Scientist: The target is the pilus assembly protein PilZ from Burkholderiaceae: MDAPSRATTVAPSADEALPIGEPLPWRVVDEDGSLLLRAGTILCREAQRNFLLSHFHPRRGDAAGFQQNSRSAETNPVTLEDMHLSIGALLGMRTQIGMGRAMHASRVIGFSPSHKLFVTPPMVDGQHLMPMPGENVEIVAVTTQAVFWFVCTVEAICTHPFDYLVLSAPGNIRQLRERKAVRVRTHLAVRHGIDLTGHALDGMGVGCDLSVFGMSLATTAPIGRIGERVRVALQLTTRTVDAEFTAVAVIRNVQTGTNPAALCTHGLEFEGLSSEQELALKAFVFDKQDAISYWAAHAA

The starting design is a 71-residue minibinder: DKKIRKMIAKLMNELFDLIKDADRMDYNALMRLKRKVKKGMEKVPDDDTESKEILQWMLRILNALIRYVQN

How does it sit on the target?

Colleague: Every structure and change in binding here is a prediction, not a measurement. The binder lays helices 1 and 3 across the target's strands and neighbouring loops. From helix 1, Met12 and Phe16 rest against target Met103, while Lys20 pairs with target Glu138. From helix 3, Trp57 covers target Leu90 through Gly92, Ile61 meets target Val142 and Val147, and Leu65 and Tyr68 reach target Leu176.

Scientist: Call the best design so far the parent. Does mutating methionine 12 to aspartate hurt its binding?

Colleague: Yes, predicted binding suffers badly. Met12 lies against target Met103 and His104, and with aspartate the binder has no reliable placement. Burying a charge there is probably costly.

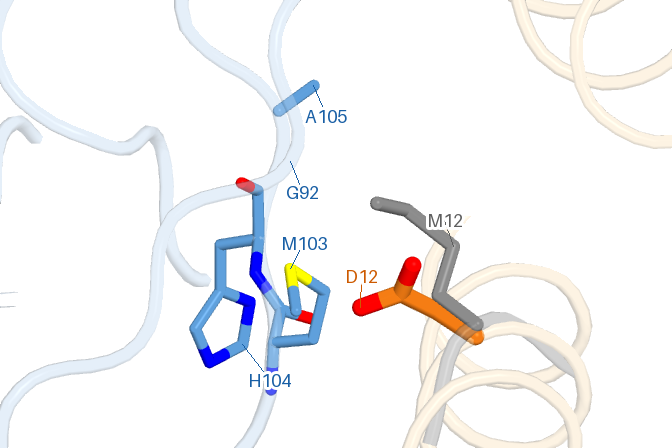
Methionine 12 to aspartate is overlaid on the parent's pose near target Met103 and His104, with the old side chain gray, the new orange and target residues blue. Only one of the repeated predictions is pictured each time, with dashes for its possible hydrogen bonds; a bond that most other predictions lack is treated as absent in the text.

Scientist: Does the variant with glutamate 53 to valine and tyrosine 68 to leucine bind more tightly than the parent?

Colleague: No, modelled binding is far weaker, and the pose is uncertain. Valine cannot keep Glu53's salt bridge to target Arg107, and leucine replaces the ring against target Leu176. Either change could be responsible.

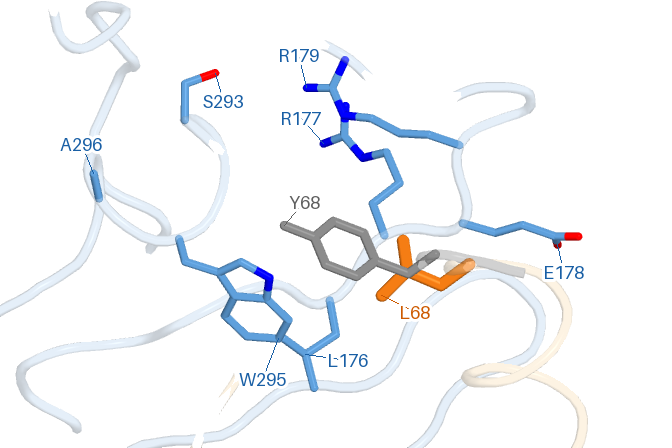
Tyrosine 68 to leucine is shown near target Leu176, Arg177 and Trp295.

Scientist: Is isoleucine 61 to methionine, with tyrosine 68 to phenylalanine, likely to be harmful?

Colleague: Yes, it is predicted to be harmful, and no convincing pose emerges. Methionine puts a longer chain by target Val142 and Val147, while phenylalanine removes a hydroxyl near target Leu176. Their effects cannot be separated.

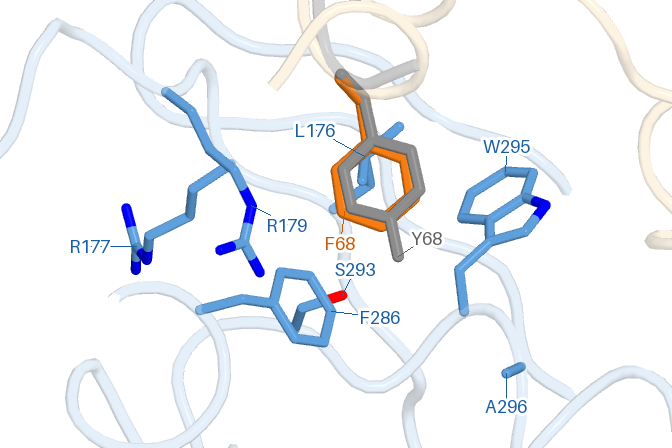
Tyrosine 68 to phenylalanine is overlaid on the parent's pose near target Leu176 and Arg177.

Scientist: Does phenylalanine 16 to tyrosine hurt binding?

Colleague: No, it helps predicted binding greatly, and this variant becomes the parent. The ring stays against target Arg94, Met103 and Glu138, gives up Val140, and gains a hydrogen bond to Glu138. The added hydroxyl seems well suited to this partly polar patch.

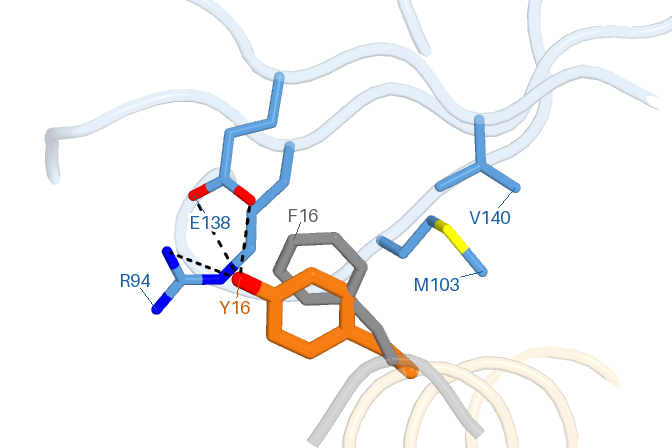
Phenylalanine 16 to tyrosine is shown with target Arg94, Met103, Glu138 and Val140.

Scientist: Do leucine 65 to glutamate and arginine 67 to proline together tighten binding?

Colleague: No, computed binding is essentially unchanged, so the parent stays. Glu65 keeps leucine's contact with target Leu176 and adds Val147, while Pro67 loses arginine's contact with target Glu178. Proline usually strains a helix, but the pose shifts, and new contacts such as binder Ile19 with target Leu176 may compensate.

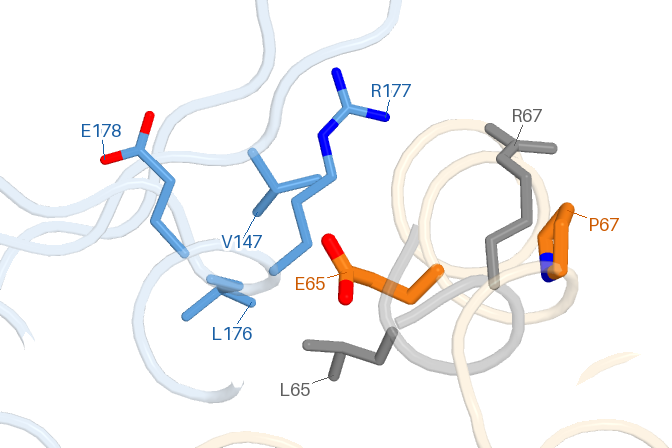
Leucine 65 to glutamate and arginine 67 to proline appear with target Val147, Leu176 and Glu178.

Scientist: Are isoleucine 19 to valine and methionine 25 to arginine likely to do harm?

Colleague: No, the pair is predicted to be beneficial and is carried forward. The smaller Val19 keeps target Val140 but leaves Trp295. Arg25 grazes target Leu176, where the parent's methionine has no lasting contact, and binder Tyr68 gains target Arg177. These changes don't clearly explain the gain.

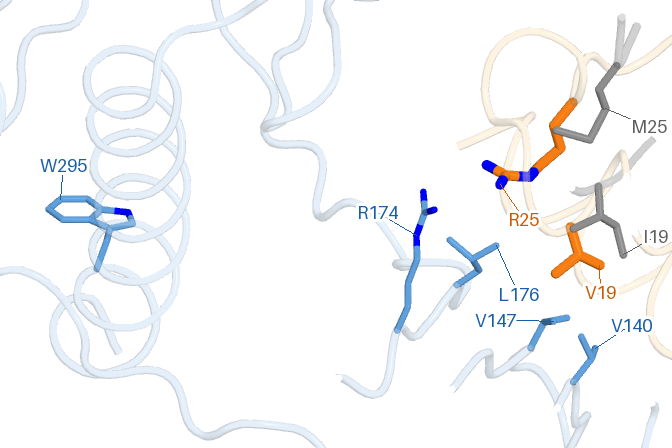
Isoleucine 19 to valine and methionine 25 to arginine appear with target Val140, Leu176 and Trp295.

Scientist: Does tryptophan 57 to serine hurt?

Colleague: Yes, predicted binding falls sharply, with no dependable pose. Trp57 spreads over target Leu90, Leu91, Gly92, Met103 and Val140 and hydrogen-bonds to the Leu90 backbone. Serine is presumably far too small to cover that surface.

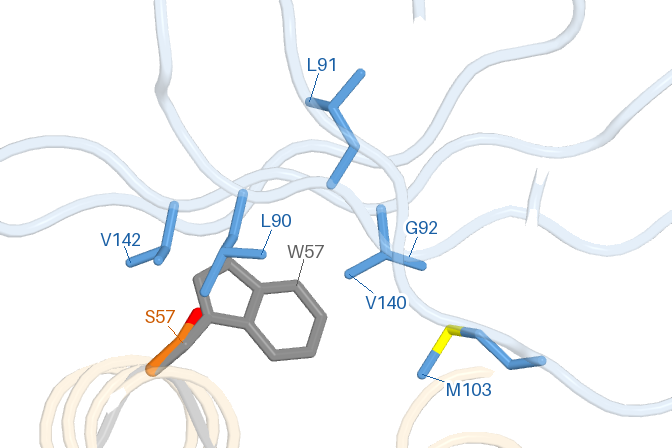
Tryptophan 57 to serine is overlaid on the parent's pose near target Leu90, Gly92 and Met103.

Scientist: Does the isoleucine 61 to alanine variant bind more tightly than the parent?

Colleague: Yes, it is expected to bind more tightly, and it becomes the parent. Alanine keeps target Val142 and releases Val147, which binder Val19 now reaches. Binder Ala22 also meets target Leu176, and binder Asp23 forms a salt bridge with target Arg174. Less bulk may let helix 1 settle closer.

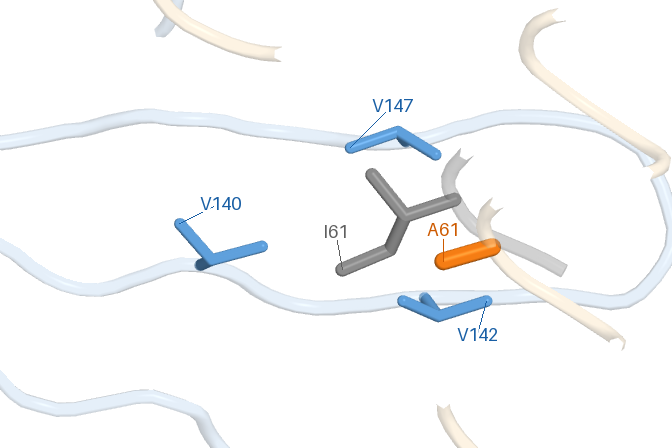
Isoleucine 61 to alanine is shown with target Val140, Val142 and Val147.

Scientist: Is leucine 15 to isoleucine, with alanine 22 to asparagine, likely to be harmful?

Colleague: Yes, the predicted harm is large. Position 15 still touches target Met103, but position 22 trades target Leu176 for Arg179, and binder Asn13 loses its hydrogen bond to the target's Met103 backbone. Both new residues favor helices less, so either might unsettle helix 1.

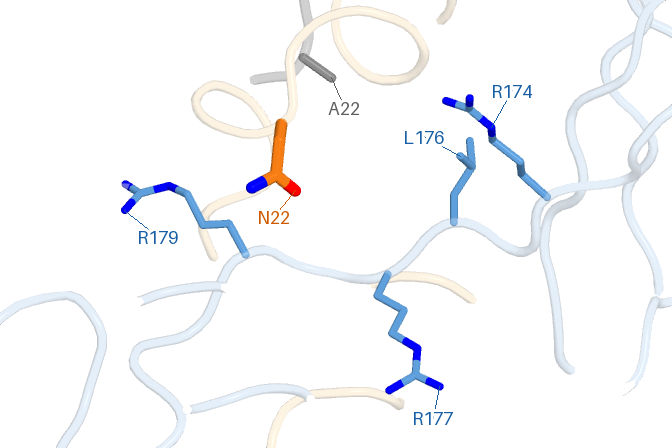
Alanine 22 to asparagine is shown near target Arg174, Leu176 and Arg179.

Scientist: Do arginine 5 to glutamine and arginine 67 to tyrosine hurt binding?

Colleague: Yes, modelled binding is much weaker. Neither new residue holds a contact, whereas Arg5 brushes target Asp125, and Arg67 bonds to target Glu178 and the Thr144 backbone. Several helix 1 contacts also disappear. Losing Arg67 may contribute, but the earlier proline variant tolerates its absence, so the cause is uncertain.

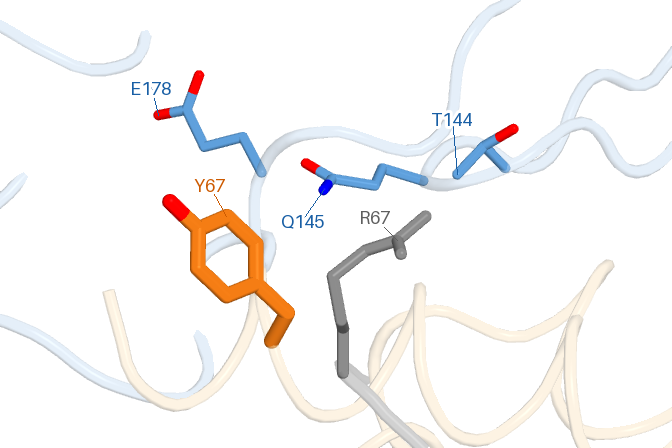
Arginine 67 to tyrosine is shown with target Thr144, Gln145 and Glu178.

Scientist: Does asparagine 71 to tyrosine give a tighter binder?

Colleague: No, computed binding is weaker. This terminal residue leaves target Glu178 for another patch, hydrogen-bonding to target Asp209 and the backbone of Gly214 through Ser216. Meanwhile binder Ala22 and Asp23 lose target Leu176 and Arg174, which may outweigh the new contacts.

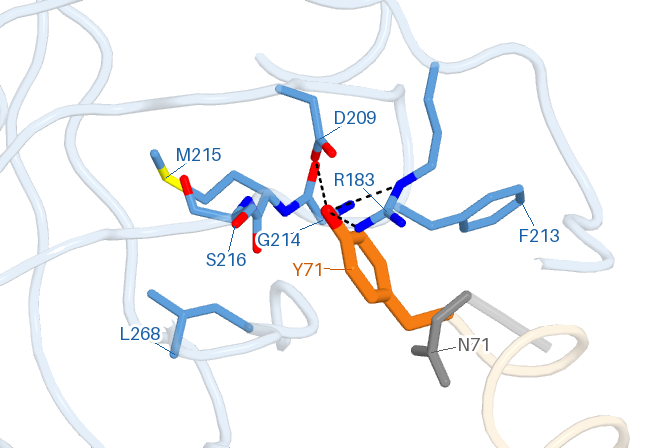
Asparagine 71 to tyrosine appears near target Asp209, Gly214 and Met215, with the parent overlaid on the new pose.

Scientist: Is arginine 5 to glutamate likely to be harmful?

Colleague: No, it is predicted to be neutral and isn't kept. A glancing contact with target Asp125 becomes a hydrogen bond to its backbone, but the neighbouring negative charges may cancel any benefit.

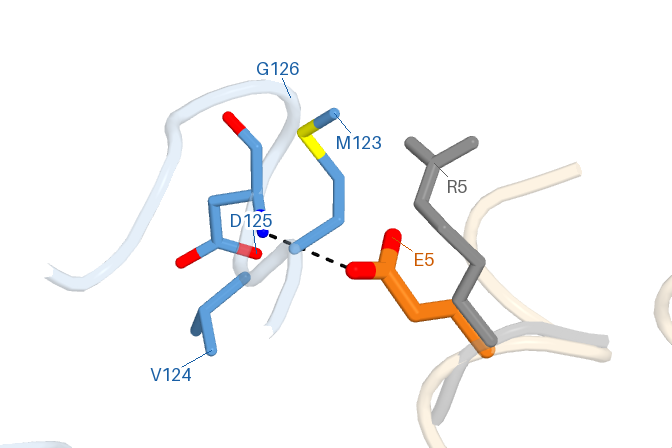
Arginine 5 to glutamate is shown near target Val124, Asp125 and Gly126.

Scientist: Does arginine 5 to asparagine hurt?

Colleague: No, expected binding is essentially unchanged, and the parent stays. The faint contact with target Asp125 disappears, suggesting it contributes little.

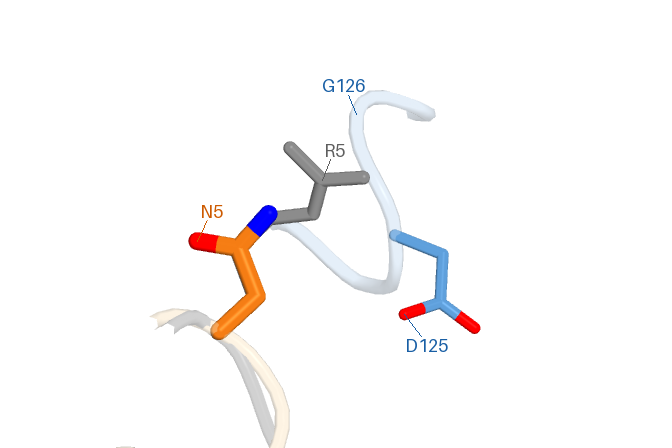
Arginine 5 to asparagine is shown with target Asp125 and Gly126.

Scientist: Does the asparagine 71 to glutamate variant bind more tightly?

Colleague: No, predicted binding is about the same, so asparagine remains. Both residues lean on target Glu178. Glutamate brings like charges together, which a flexible chain end can perhaps accommodate.

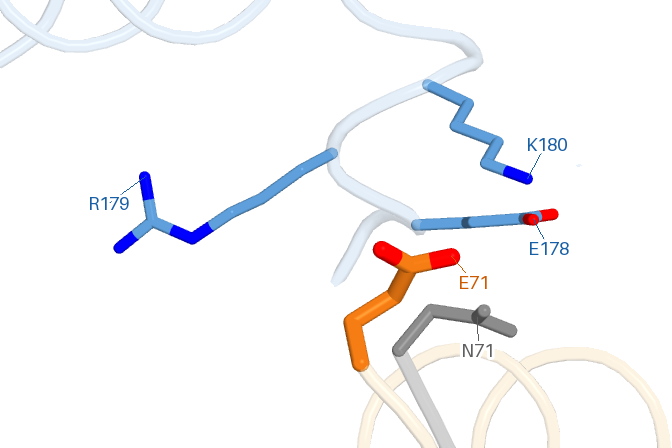
Asparagine 71 to glutamate is shown with target Glu178, Arg179 and Lys180.

Scientist: Is alanine 61 to phenylalanine likely to be harmful?

Colleague: Yes, it is predicted to be very harmful, leaving no trustworthy pose. Alanine sits against target Val142, and a bulky ring there probably wedges the surfaces apart. That fits alanine's advantage over isoleucine.

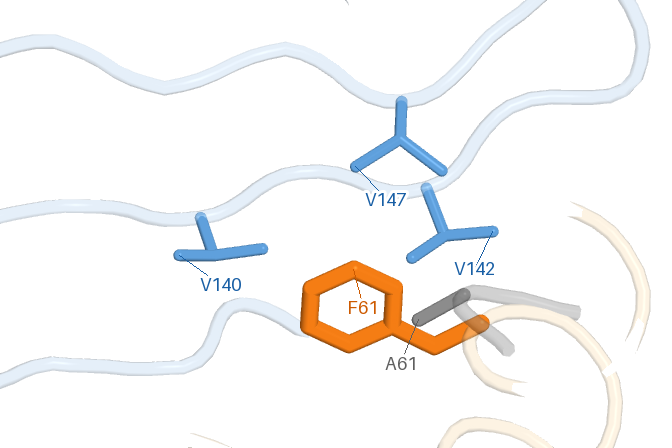
Alanine 61 to phenylalanine is shown with target Val140, Val142 and Val147.

Scientist: Does tryptophan 57 to tyrosine hurt binding?

Colleague: Yes, it hurts modelled binding. Tyrosine keeps target Leu90, Leu91 and Val142 and hydrogen-bonds to the backbone at Gly92 and Val140. However, it loses the Leu90 backbone bond and the packing against Gly92, Met103 and Val140. A single ring appears to be only a partial substitute.

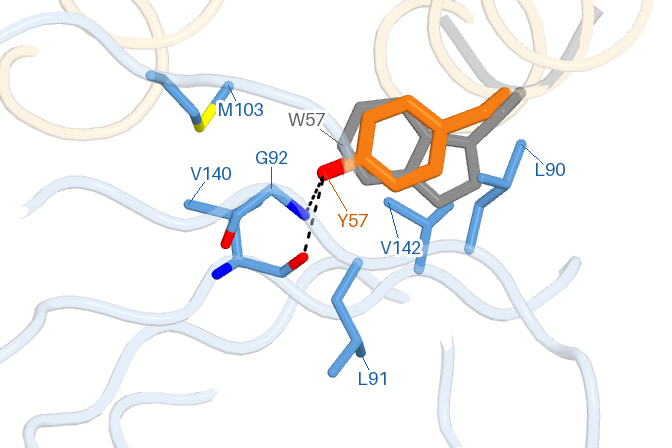
Tryptophan 57 to tyrosine is shown with target Leu90, Gly92, Met103 and Val140.

Scientist: Do methionine 12 to tryptophan and isoleucine 54 to tryptophan tighten binding?

Colleague: No, predicted binding is weaker. Trp12 keeps target Met103 and His104 and adds Ala105 and Leu90 through Gly92, while Trp54 retains target Leu90 and Ala105. Binder Leu15 loses target Met103. The large rings may crowd the interface, though neither can be blamed alone.

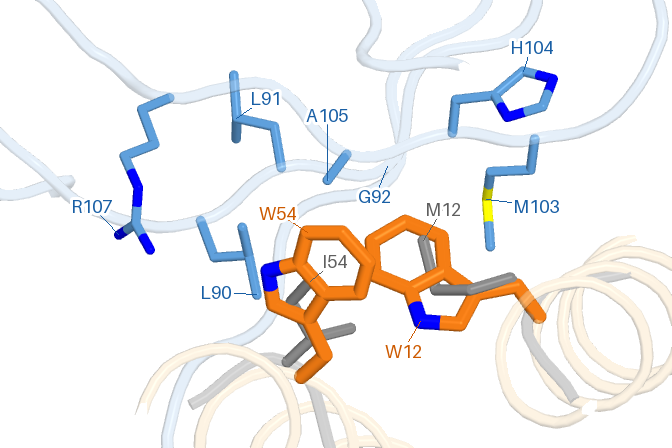
Methionine 12 to tryptophan and isoleucine 54 to tryptophan appear with target Leu90, Met103 and Ala105.

Scientist: Which design is best overall?

Colleague: The one combining phenylalanine 16 to tyrosine, isoleucine 19 to valine, methionine 25 to arginine and isoleucine 61 to alanine. It is predicted to bind far better than the start, with a confidently modelled interface.

Its sequence is: DKKIRKMIAKLMNELYDLVKDADRRDYNALMRLKRKVKKGMEKVPDDDTESKEILQWMLRALNALIRYVQN

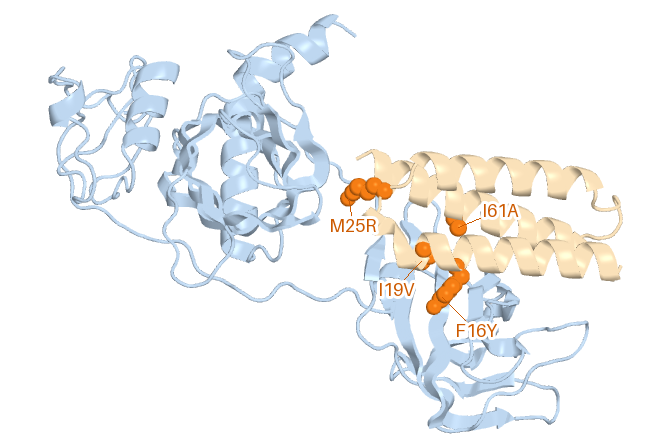
The final complex shows the target in pale blue and the binder in pale orange, with side chains that differ from the start as orange spheres.

Scientist: What does this target want from a binder?

Colleague: The predictions favor tryptophan at binder position 57, covering target Leu90 through Gly92, tyrosine at 16, bonding to target Glu138, and a small alanine at 61, facing target Val142. Valine at 19 and arginine at 25 are favored as a pair. Around these, the best design keeps modest nonpolar side chains at 12, 15, 22 and 54, with Tyr68 against target Leu176. Its Lys20, Asp23, Glu53 and Arg67 form salt bridges to target Glu138, Arg174, Arg107 and Glu178, respectively, though none is tested alone.

On the binder, the predictions disfavor a negative charge at 12, smaller residues at 57, bulk at 61 and tyrosine at 71, while position 5 tolerates both single mutations. They also favor preserving helix 1's fit over adding contacts at its expense.